# Reading an antibody interface on a PaaI family thioesterase

A phenylalanine sits in a loop just beyond a helix, flanked in sequence by a glutamate and a lysine. It is our landmark on the target, a PaaI family thioesterase from Gammaproteobacteria. The binder is an antibody Fv.

Target sequence: MKDLKEKMKKFLGSKPEFLSILGFEDFSFDEEKNTYSCVFNPTTALTHSNGTIVQGGFVAGMLDSAMSQFILNIHEFKVNPLTLDLDVKYLMSCRPGKLEVHAKILKMGKSIAFTSAEMYQEGNLIARASSTSKLITFR

Starting design: VH: QVQLQQPGAELVKPGASVKLSCKASGYTNTFYVFNWVKQRPGQGLEWIGNVYNYIDLPNYNEKFKNKATLTVDTSSSTAYMQLSSLTSDDSAFYYCVRSSFLRFNYWGQGTLVTVSA VL: EIVMTQAAPSVPVTPGESVSISCRSSKSVLNYFGVILLNWFLQRPGQSPQLLIYRQSRRASGVPDRFSGSGSETAFTLRTSRVEAEDVGVYYCMQTVTPQSTFGSGTKLELK

Structure prediction before any mutation:
């Protein structure tokens, strides 16, 4: 218990402040659709274009976080996913305010996982991502 | 509809081993964890350990790490728990529980193991 | 290891009465994402346990809305607002924040 939790903190760092910065609020898992969903609420602090458009790097961060969270959760935090690549398609501008990211695991190997994610805001698909992660097992 | 099928009972002799099965049906093409829980008659619940449905990464309660061996056959969605060196203390119900995201939401009916000379 | 304590081994109730069942953990059950990983189960006589509440306060599918959960990182309460005969059984809390998940000792809800 204590050793594993400490190893996870050491391996992942301290509780990630970046999730608070991105406005992470909640997660859920739909067993039927095998979909991990995150709610984010980015503030105007993450924007450009006179406070109206969330910067693309933060959009990528939310998408990547959701995919990584899915891998972490199904392994009950015993496996650390390290992102090897992240491809993002930006389809519409992301505004400050609540949005959802829906992540899927496309393939789970022993050492490599392939994931995808879609970001929706006010019912519109605003971005889509795919990622490859290396799976590191804690000792 | 998720279901976990376990045999109803096993009668075994002291010192022997027994291998309990748990076959999952319904939404088996998703990621979940097989957990095993012990309950002696009239007693509380003890978590034994778990194994993922797709990767050989078992985790054990320290109390049971020399008693139980957990495996999974991913192609048949079937988990197994082998209990070794059986004694009367091992006589109990053994539940198979499917969890997702640490919710223990689907329980088998349990297998009653009776260790009798 | 996290020890889960249910101080009351039984609670007598009259149907229609509101009742609370308490559970405490020896350490915080808050996970890496700031989520409380505390489940509540009901085991009716002769049956397998049934999940009632997960993540401290979320009702599982099909669970009546008279059941609710609340608490802190180390103290937890299950409440039912109008006890029915089908609510009789043993209630267990369970933490899943550590790899070695642990159950409380159980609290039996009995009709007077």
């Amino acid at each position: 218990m204590k050793d594993l939790k400490e190893k996870m903190k050491k391996f992942l760092g301290s509780k990630p402040e970046f999730l608070s910065i991105l406005g992470f609020e909640d997660f859920s898992f739909d067993e039927e659709k095998n979909t991990y969903s995150c709610v984010f609420n980015p503030t105007t602090a993450l924007t450009h274009s006179n406070g109206t458009i969330v910067q693309g790097g933060f959009v990528a961060g939310m998408l990547d976080s959701a995919m990584s969270q899915f891998i972490l959760n199904i392994h009950e935090f015993k496996v650390n996913p390290l992102t090897l690549d992240l491809d993002v398609k930006y389809l519409m501008s992301c505004r400050p305010g609540k949005l959802e990211v829906h992540a899927k695991i496309l393939k789970m190997g022993k050492s490599i996982a392939f994931t995808s994610a879609e970001m929706y805001q006010e019912g519109n698909l605003i971005a889509r991502a795919s990622s490859t992660s290396k799976l590191i097992t804690f000792r | 509809q998720v279901q976990l099928q376990q045999p109803g009972a096993e009668l075994v002799k002291p010192g022997a081993s027994v291998k309990l099965s748990c076959k999952a049906s319904g939404y088996t093409n998703t990621f979940y964890v097989f957990n095993w829980v012990k309950q002696r008659p009239g007693q509380g619940l003890e978590w034994i350990g778990n194994v993922y449905n797709y990767i050989d990464l078992p985790n054990y309660n320290e109390k049971f790490k020399n008693k139980a061996t957990l495996t999974v056959d991913t192609s048949s969605s079937t988990a197994y728990m082998q209990l070794s060196s059986l004694t009367s203390d091992d006589s109990a119900f053994y539940y198979c529980v499917r969890s997702s995201f640490l919710r223990f939401n689907y329980w088998g009916q349990g297998t009653l193991v009776t260790v009798s000379a | 290891e996290i020890v889960m304590t249910q101080a009351a081994p039984s609670v007598p109730v009259t149907p229609g009465e509101s009742v609370s069942i308490s559970c405490r953990s020896s350490k915080s059950v808050l996970n890496y994402f700031g989520v409380i990983l505390l489940n509540w189960f009901l085991q009716r006589p002769g049956q397998s346990p049934q999940l009632l509440i997960y993540r401290q306060s979320r009702r599982a599918s099909g669970v009546p809305d008279r059941f609710s959960g609340s608490g802190s990182e180390t103290a937890f309460t299950l409440r039912t607002s109008r006890v029915e005969a089908e609510d009789v059984g043993v209630y267990y809390c369970m933490q899943t924040v550590t790899p070695q998940s642990t159950f409380g000792s159980g609290t039996k809800l009995e009709l007077k």

The structures and every effect on binding are computed, with nothing measured. Binder residues carry H: for the heavy chain or L: for the light chain, while target residues, such as our landmark Phe77, have no prefix. Numbering is sequential along each chain. Each candidate builds on the best design so far.

## The light chain and the target's N-terminal region

Problem: How does L:V97A change binding?

Solution: It boosts predicted binding. In CDR-L3, L:Val97 has no steady contact, whereas alanine grazes Lys5 and the neighbouring L:Thr98 comes to rest against that lysine. The smaller side chain may let the loop settle against the helix. We keep it.

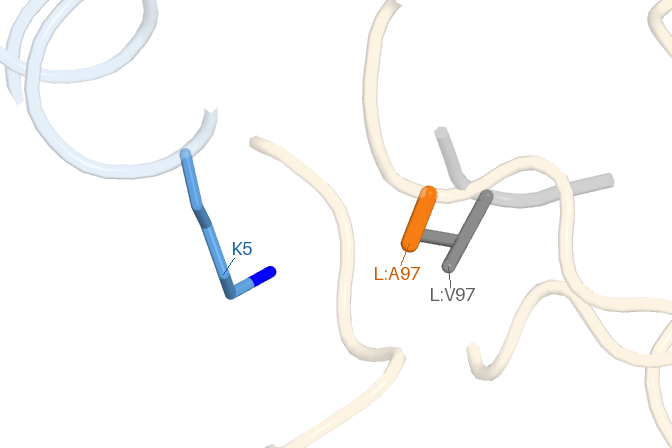
L:V97A beside Lys5, with the old side chain gray, the new one orange and the target blue. Each close-up shows one of several predicted models, with close polar atoms joined by dashes; a bond that most other predictions lack is treated as absent in the text.

Problem: Does the antibody bind better with H:T30K and L:Y32L?

Solution: No, it is predicted to bind worse. In CDR-L1, L:Tyr32 lies along Leu12 through Pro16, touches Phe77 and makes a backbone hydrogen bond with Lys15. Leucine retains only Leu12. In CDR-H1, H:Lys30 still meets Asn34, but bonds through its backbone where threonine uses its side chain. The shrunken light-chain contact is a plausible cause, though neither mutation is isolated. We keep neither.

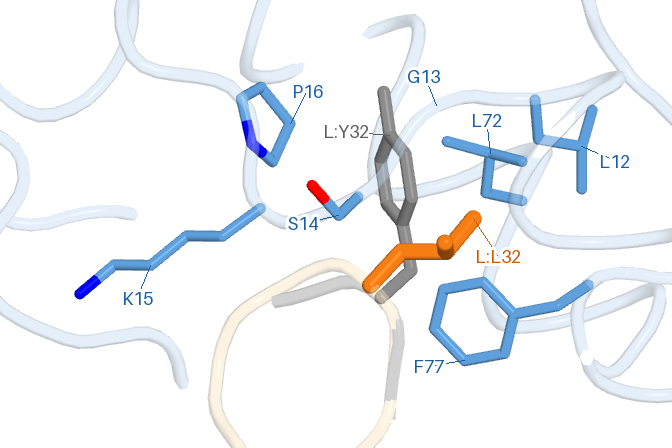
L:Y32L with Leu12 through Pro16, Leu72 and Phe77.

Problem: Is the candidate with H:Y54L and L:Y32V a stronger binder than the best design so far?

Solution: No, it is modelled as far weaker. In CDR-H2, H:Tyr54 leans on Met108, while leucine finds no lasting partner. L:Val32 gives up the Leu12 to Pro16 stretch and holds only Phe77. These smaller side chains probably cannot span the gaps that the rings fill. Both tyrosines stay.

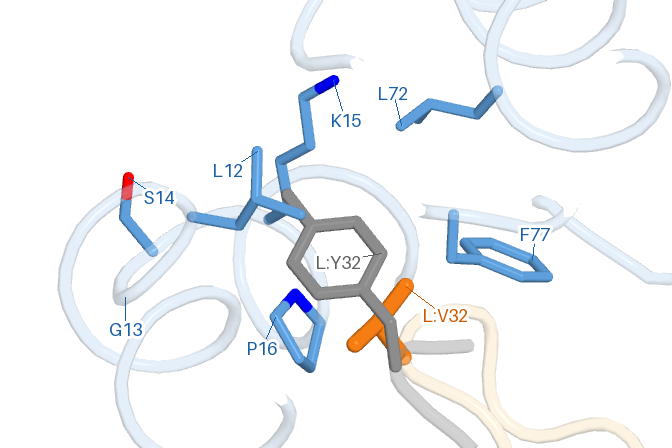
L:Y32V with Leu12 through Pro16, Leu72 and Phe77.

## The hydrophobic surfaces around Ile74 and Phe77

Problem: Can you tell me whether H:Y52L with H:F101I makes a weaker binder?

Solution: Not weaker; it is predicted to be stronger, in fact. In CDR-H3, H:Phe101 nestles among Phe29, Tyr36, Phe70, Asn73 and Ile74. Isoleucine keeps them all and adds Phe27, so a branched aliphatic group appears to suit this aromatic pocket. H:Leu52 still touches His75, though without tyrosine's hydrogen bond to its backbone. Elsewhere, hydrogen bonds form to Lys78, Phe29 and Leu12, while others to Glu31 and Lys5 disappear. The mutations share the credit and go forward.

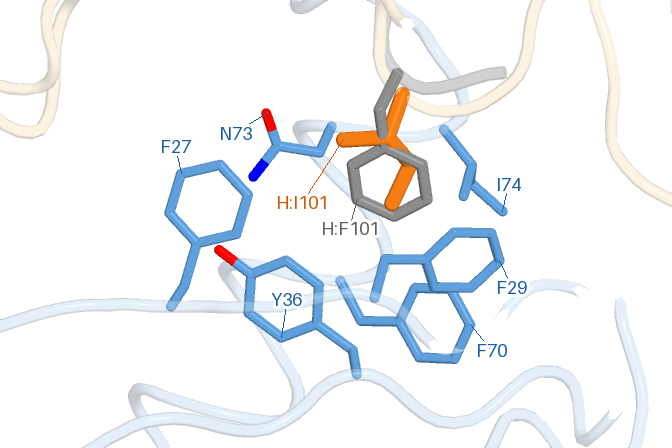
H:F101I among Phe27, Phe29, Tyr36, Phe70, Asn73 and Ile74.

Problem: Would you rate H:Y54F, L:N31F, L:Y32L and L:P99L together as positive, negative or null for affinity?

Solution: Positive, by the prediction. H:Phe54 adds Ile74 and His75 to the Met108 contact. Where L:Asn31 only brushes Phe77, phenylalanine lies against it and against Lys5 and Lys9, whose long side chains offer nonpolar surface. L:Leu32 covers less of the loop than tyrosine but touches Lys9, Leu12 and Phe77. L:Leu99 exchanges proline's Met8 contact for Asp3, Leu4 and Lys5, with a backbone hydrogen bond to Asp3.

We keep all four. Notice that L:Y32L also belongs to an earlier losing pair: it may depend on its neighbours, or their gains may outweigh its cost.

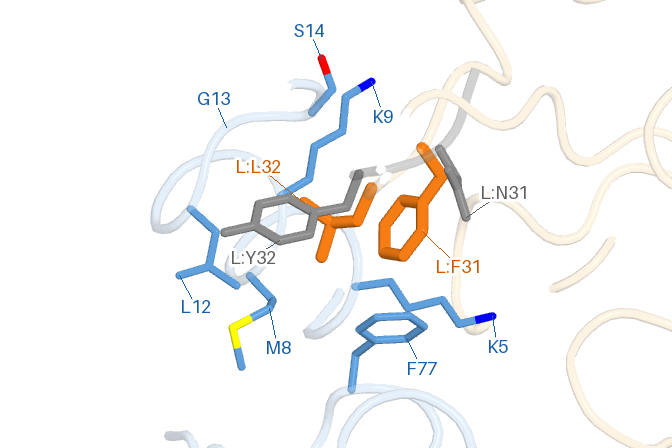
L:Y32L and L:N31F near Lys5, Lys9, Leu12, Ser14 and Phe77.

Problem: Is binding gained or reduced with H:Y27E, H:L52Y, H:R103L and L:V35P?

Solution: Computed binding is greatly reduced. H:Glu27 loses tyrosine's contact with Glu32, perhaps because like charges repel. H:Leu103 loses arginine's hydrogen bond to the Phe29 backbone and merely skims Glu31. L:Pro35 touches Phe27 as valine does, but its loop lets go of Lys9. H:Tyr52 restores the bond to the His75 backbone without rescuing the set, which we discard.

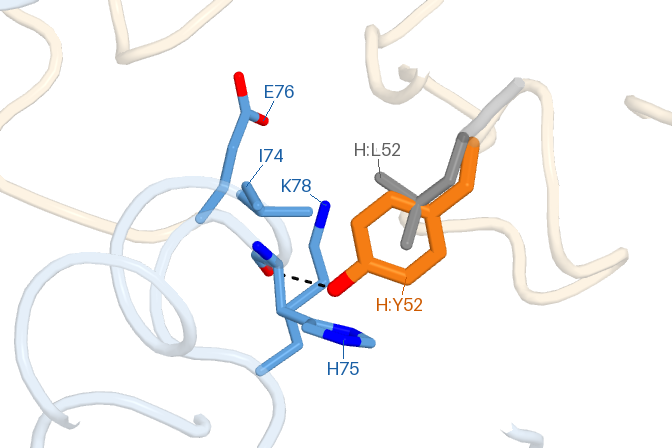
H:L52Y beside Ile74, His75, Glu76 and Lys78.

Problem: Briefly, what does H:F31Y do to binding?

Solution: It leaves predicted binding about as it is. Either ring in CDR-H1 covers Ile74, Ile105 and Met108, and the added hydroxyl gains no hydrogen bond to the target. This hydrophobic patch seems to accept both. H:Phe31 stays.

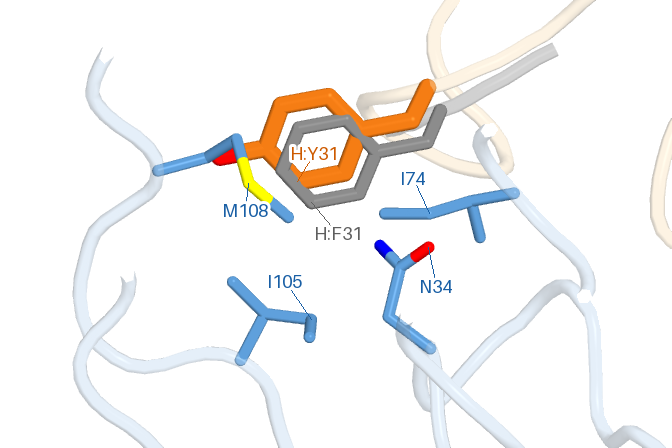
H:F31Y near Asn34, Ile74, Ile105 and Met108.

Problem: Does the antibody bind better with H:T30K, H:F31Y, L:F31S and L:L99I?

Solution: No, we expect worse binding. L:Ser31 abandons the ring's contacts with Lys5, Lys9 and Phe77. L:Ile99 keeps Leu4 but loses Asp3 and Lys5. H:Lys30 trades packing against Asn34 for a backbone hydrogen bond. Since H:F31Y preserves its contacts and is neutral alone, suspicion falls on the other three. None is adopted.

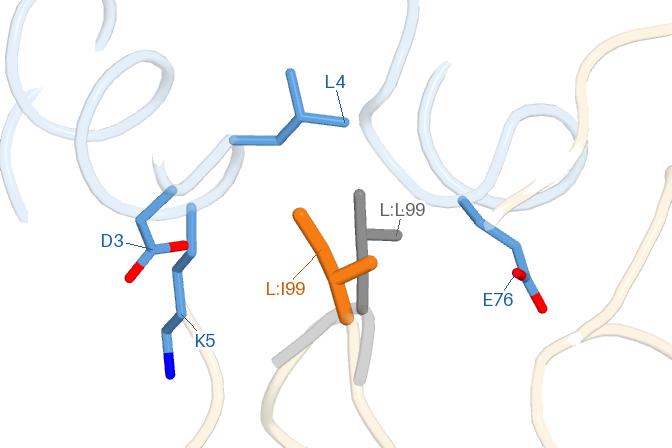
L:L99I near Asp3, Leu4, Lys5 and Glu76.

## The Asp26 strand and the N-terminus

Problem: Is the H:L102I candidate a stronger binder than the best design so far?

Solution: No, it is modelled as roughly equivalent. Leucine and isoleucine both rest on Phe27 from CDR-H3, suggesting that this contact is indifferent to where the side chain branches. We retain leucine.

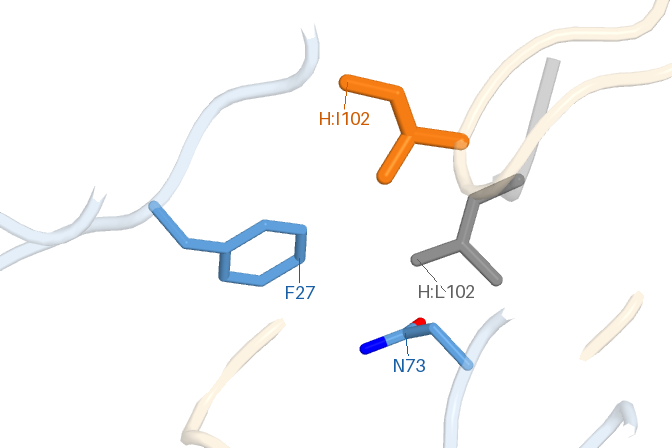
H:L102I beside Phe27 and Asn73.

Problem: Might L:R55Y make this a weaker binder?

Solution: Yes, weaker in the prediction. In CDR-L2, L:Arg55 forms a salt bridge with Asp26, hydrogen-bonds to the Phe27 backbone and lies against Phe27. Tyrosine preserves only the packing. With a single mutation, we can reasonably infer that arginine's polar interactions matter. Arginine stays.

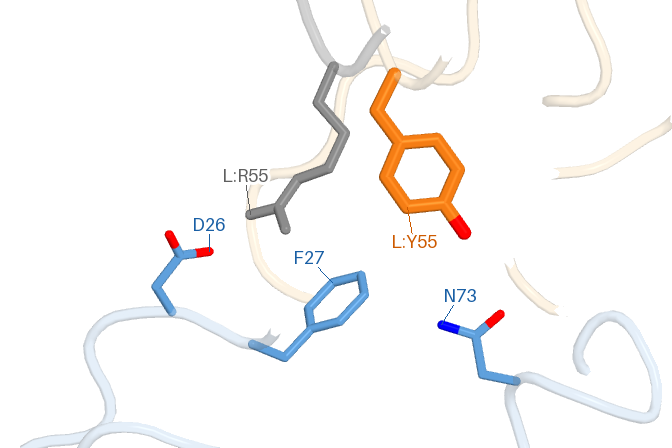
L:R55Y with Asp26, Phe27 and Asn73.

Problem: How do you rate L:R55K with L:L99K for affinity: positive, negative or null?

Solution: Strongly negative, as computed. L:Lys55 reproduces arginine's interactions, salt bridge included, so its contacts do not explain the drop. L:Lys99 holds Asp3 but loses leucine's grip on Leu4 and Lys5, and its neighbours L:Thr98 and L:Gln100 release Asp3. A positive charge may sit poorly beside Leu4 and Lys5, though we cannot separate the mutations. We drop both.

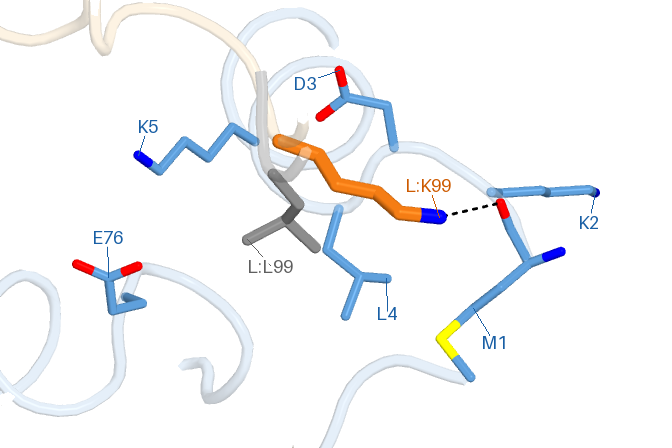
L:L99K near Met1 through Lys5 and Glu76.

Problem: Is binding gained or reduced with H:Y27N, H:Y106R, L:R55F and L:R58I?

Solution: Sharply reduced, the prediction says. L:Arg55 and L:Arg58 each pair with Asp26, whereas phenylalanine only leans on Phe27 and isoleucine has no stable contact. The heavy chain also loses the packing of H:Tyr27 against Glu32 and the faint touch of H:Tyr106 on Glu31. Stripping Asp26 of its positive partners probably contributes. The set is discarded.

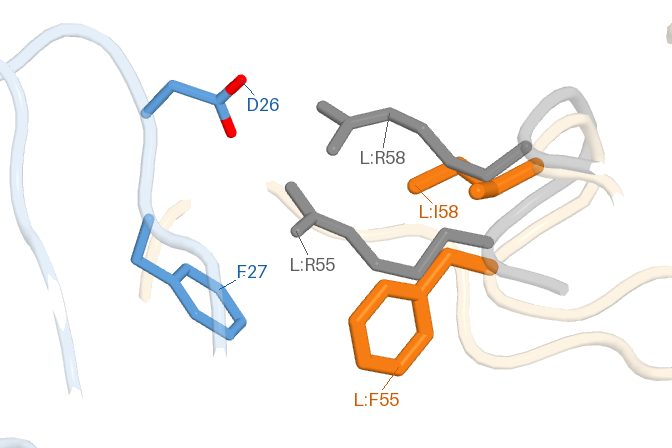
L:R55F and L:R58I beside Asp26 and Phe27.

Problem: In short, how do H:S100H, L:R55Y, L:T98E and L:L99V change binding?

Solution: They erode modelled binding. L:Tyr55 again forfeits the Asp26 salt bridge. L:Glu98 touches Asp3 and Glu6 as threonine does, but brings a negative charge close to these acids, which is probably unfavorable. H:His100 meets Phe29 in place of serine's Glu31, while L:Val99 preserves leucine's contacts. A new salt bridge from H:Arg103 to Glu31 does not compensate, and nothing goes forward.

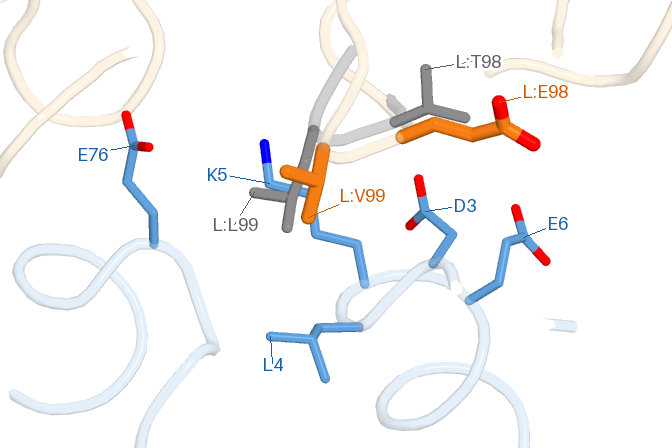
L:L99V and L:T98E near Asp3 through Glu6 and Glu76.

## The contacts around Glu76 and Lys5

Problem: Would you say that H:V33T with H:N105Q makes a weaker binder?

Solution: Not weaker; the prediction is for a stronger one. In CDR-H1, threonine sits against Glu76 as valine does, and its polarity may better suit an acidic neighbour. In CDR-H3, glutamine loses asparagine's hydrogen bond to Glu31. Meanwhile H:Tyr27 reaches Glu31, and the H:Asn29 backbone bonds to Asn34. These contacts only partly explain the gain. We keep both mutations.

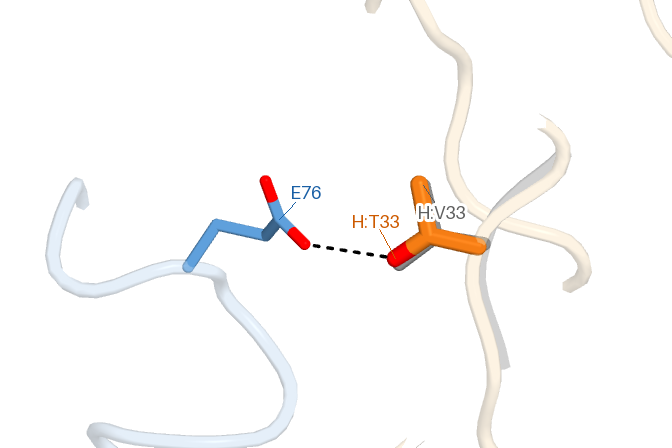
H:V33T beside Glu76.

Problem: Does the antibody bind better with L:A97I?

Solution: No, it is expected to bind worse. Isoleucine presses against Lys5, which alanine only grazes, but hydrogen bonds from L:Gln100 to Asp3 and from H:Asn59 to Lys78 vanish. Alanine now outperforms both valine and isoleucine, suggesting that branched bulk here disturbs the surrounding fit. Alanine stays.

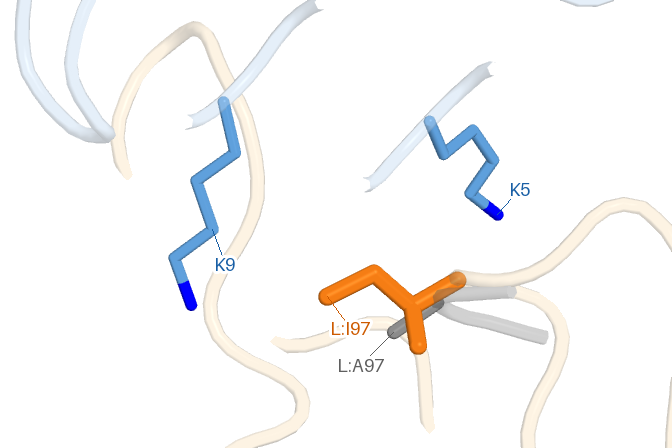
L:A97I near Lys5 and Lys9.

Problem: Is the candidate with H:F54M, H:S99G, L:L30P and L:T96S stronger than the best design so far?

Solution: No, it is predicted to be far weaker. H:Met54 loses the ring's contacts with Ile74, His75 and Met108. L:Pro30 gives up leucine's backbone bond to Lys9 and its Ser14 contact, just brushing Leu12. L:Ser96 loses threonine's backbone bond to Lys5. Neither H:Ser99 nor its replacement steadily touches the target. The antibody also shifts on the site, perhaps because proline and glycine alter loop shape, so individual blame is uncertain. We keep none.

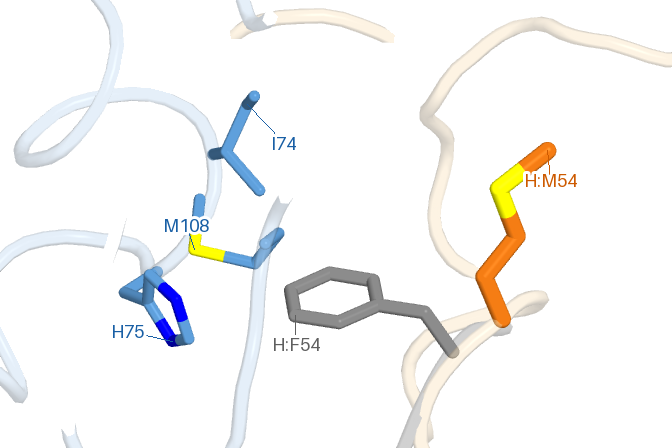
H:F54M with Ile74, His75 and Met108.

## The whole interface

The best design overall carries H:V33T, H:Y52L, H:Y54F, H:F101I, H:N105Q, L:N31F, L:Y32L, L:V97A and L:P99L. It is predicted to bind far better than the start, and its interface is modelled with confidence.

Final design: VH: QVQLQQPGAELVKPGASVKLSCKASGYTNTFYTFNWVKQRPGQGLEWIGNVLNFIDLPNYNEKFKNKATLTVDTSSSTAYMQLSSLTSDDSAFYYCVRSSILRFQYWGQGTLVTVSA VL: EIVMTQAAPSVPVTPGESVSISCRSSKSVLFLFGVILLNWFLQRPGQSPQLLIYRQSRRASGVPDRFSGSGSETAFTLRTSRVEAEDVGVYYCMQTATLQSTFGSGTKLELK

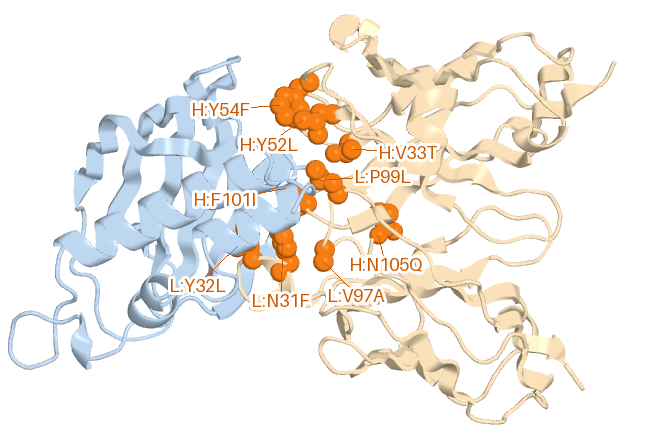
The final complex, with the target pale blue, the binder pale orange and side chains that differ from the start as orange spheres.

So what does this target want? On the heavy chain, the predictions favor hydrophobic side chains around Ile74: H:Ile101 in the aromatic pocket, a ring at H:54, and either phenylalanine or tyrosine at H:31. Leucine and isoleucine serve about equally at H:102.

On the light chain, they favor L:Phe31 and L:Phe33 against Phe77, L:Leu99 against Asp3 through Lys5, and a small residue at L:97. The acidic sites take complementary partners, with L:Arg55 and L:Arg58 at Asp26, H:Arg98 at Glu31, and the polar H:Asn50 and H:Thr33 at Glu76.

The clearest predicted warnings, because they come from single mutations, are against tyrosine at L:55 and branched bulk at L:97. Combined mutations also suggest avoiding acids at H:27 and L:98, lysine at H:30 or L:99, nonaromatic residues at H:27 and H:54, serine at L:31, and proline in CDR-L1.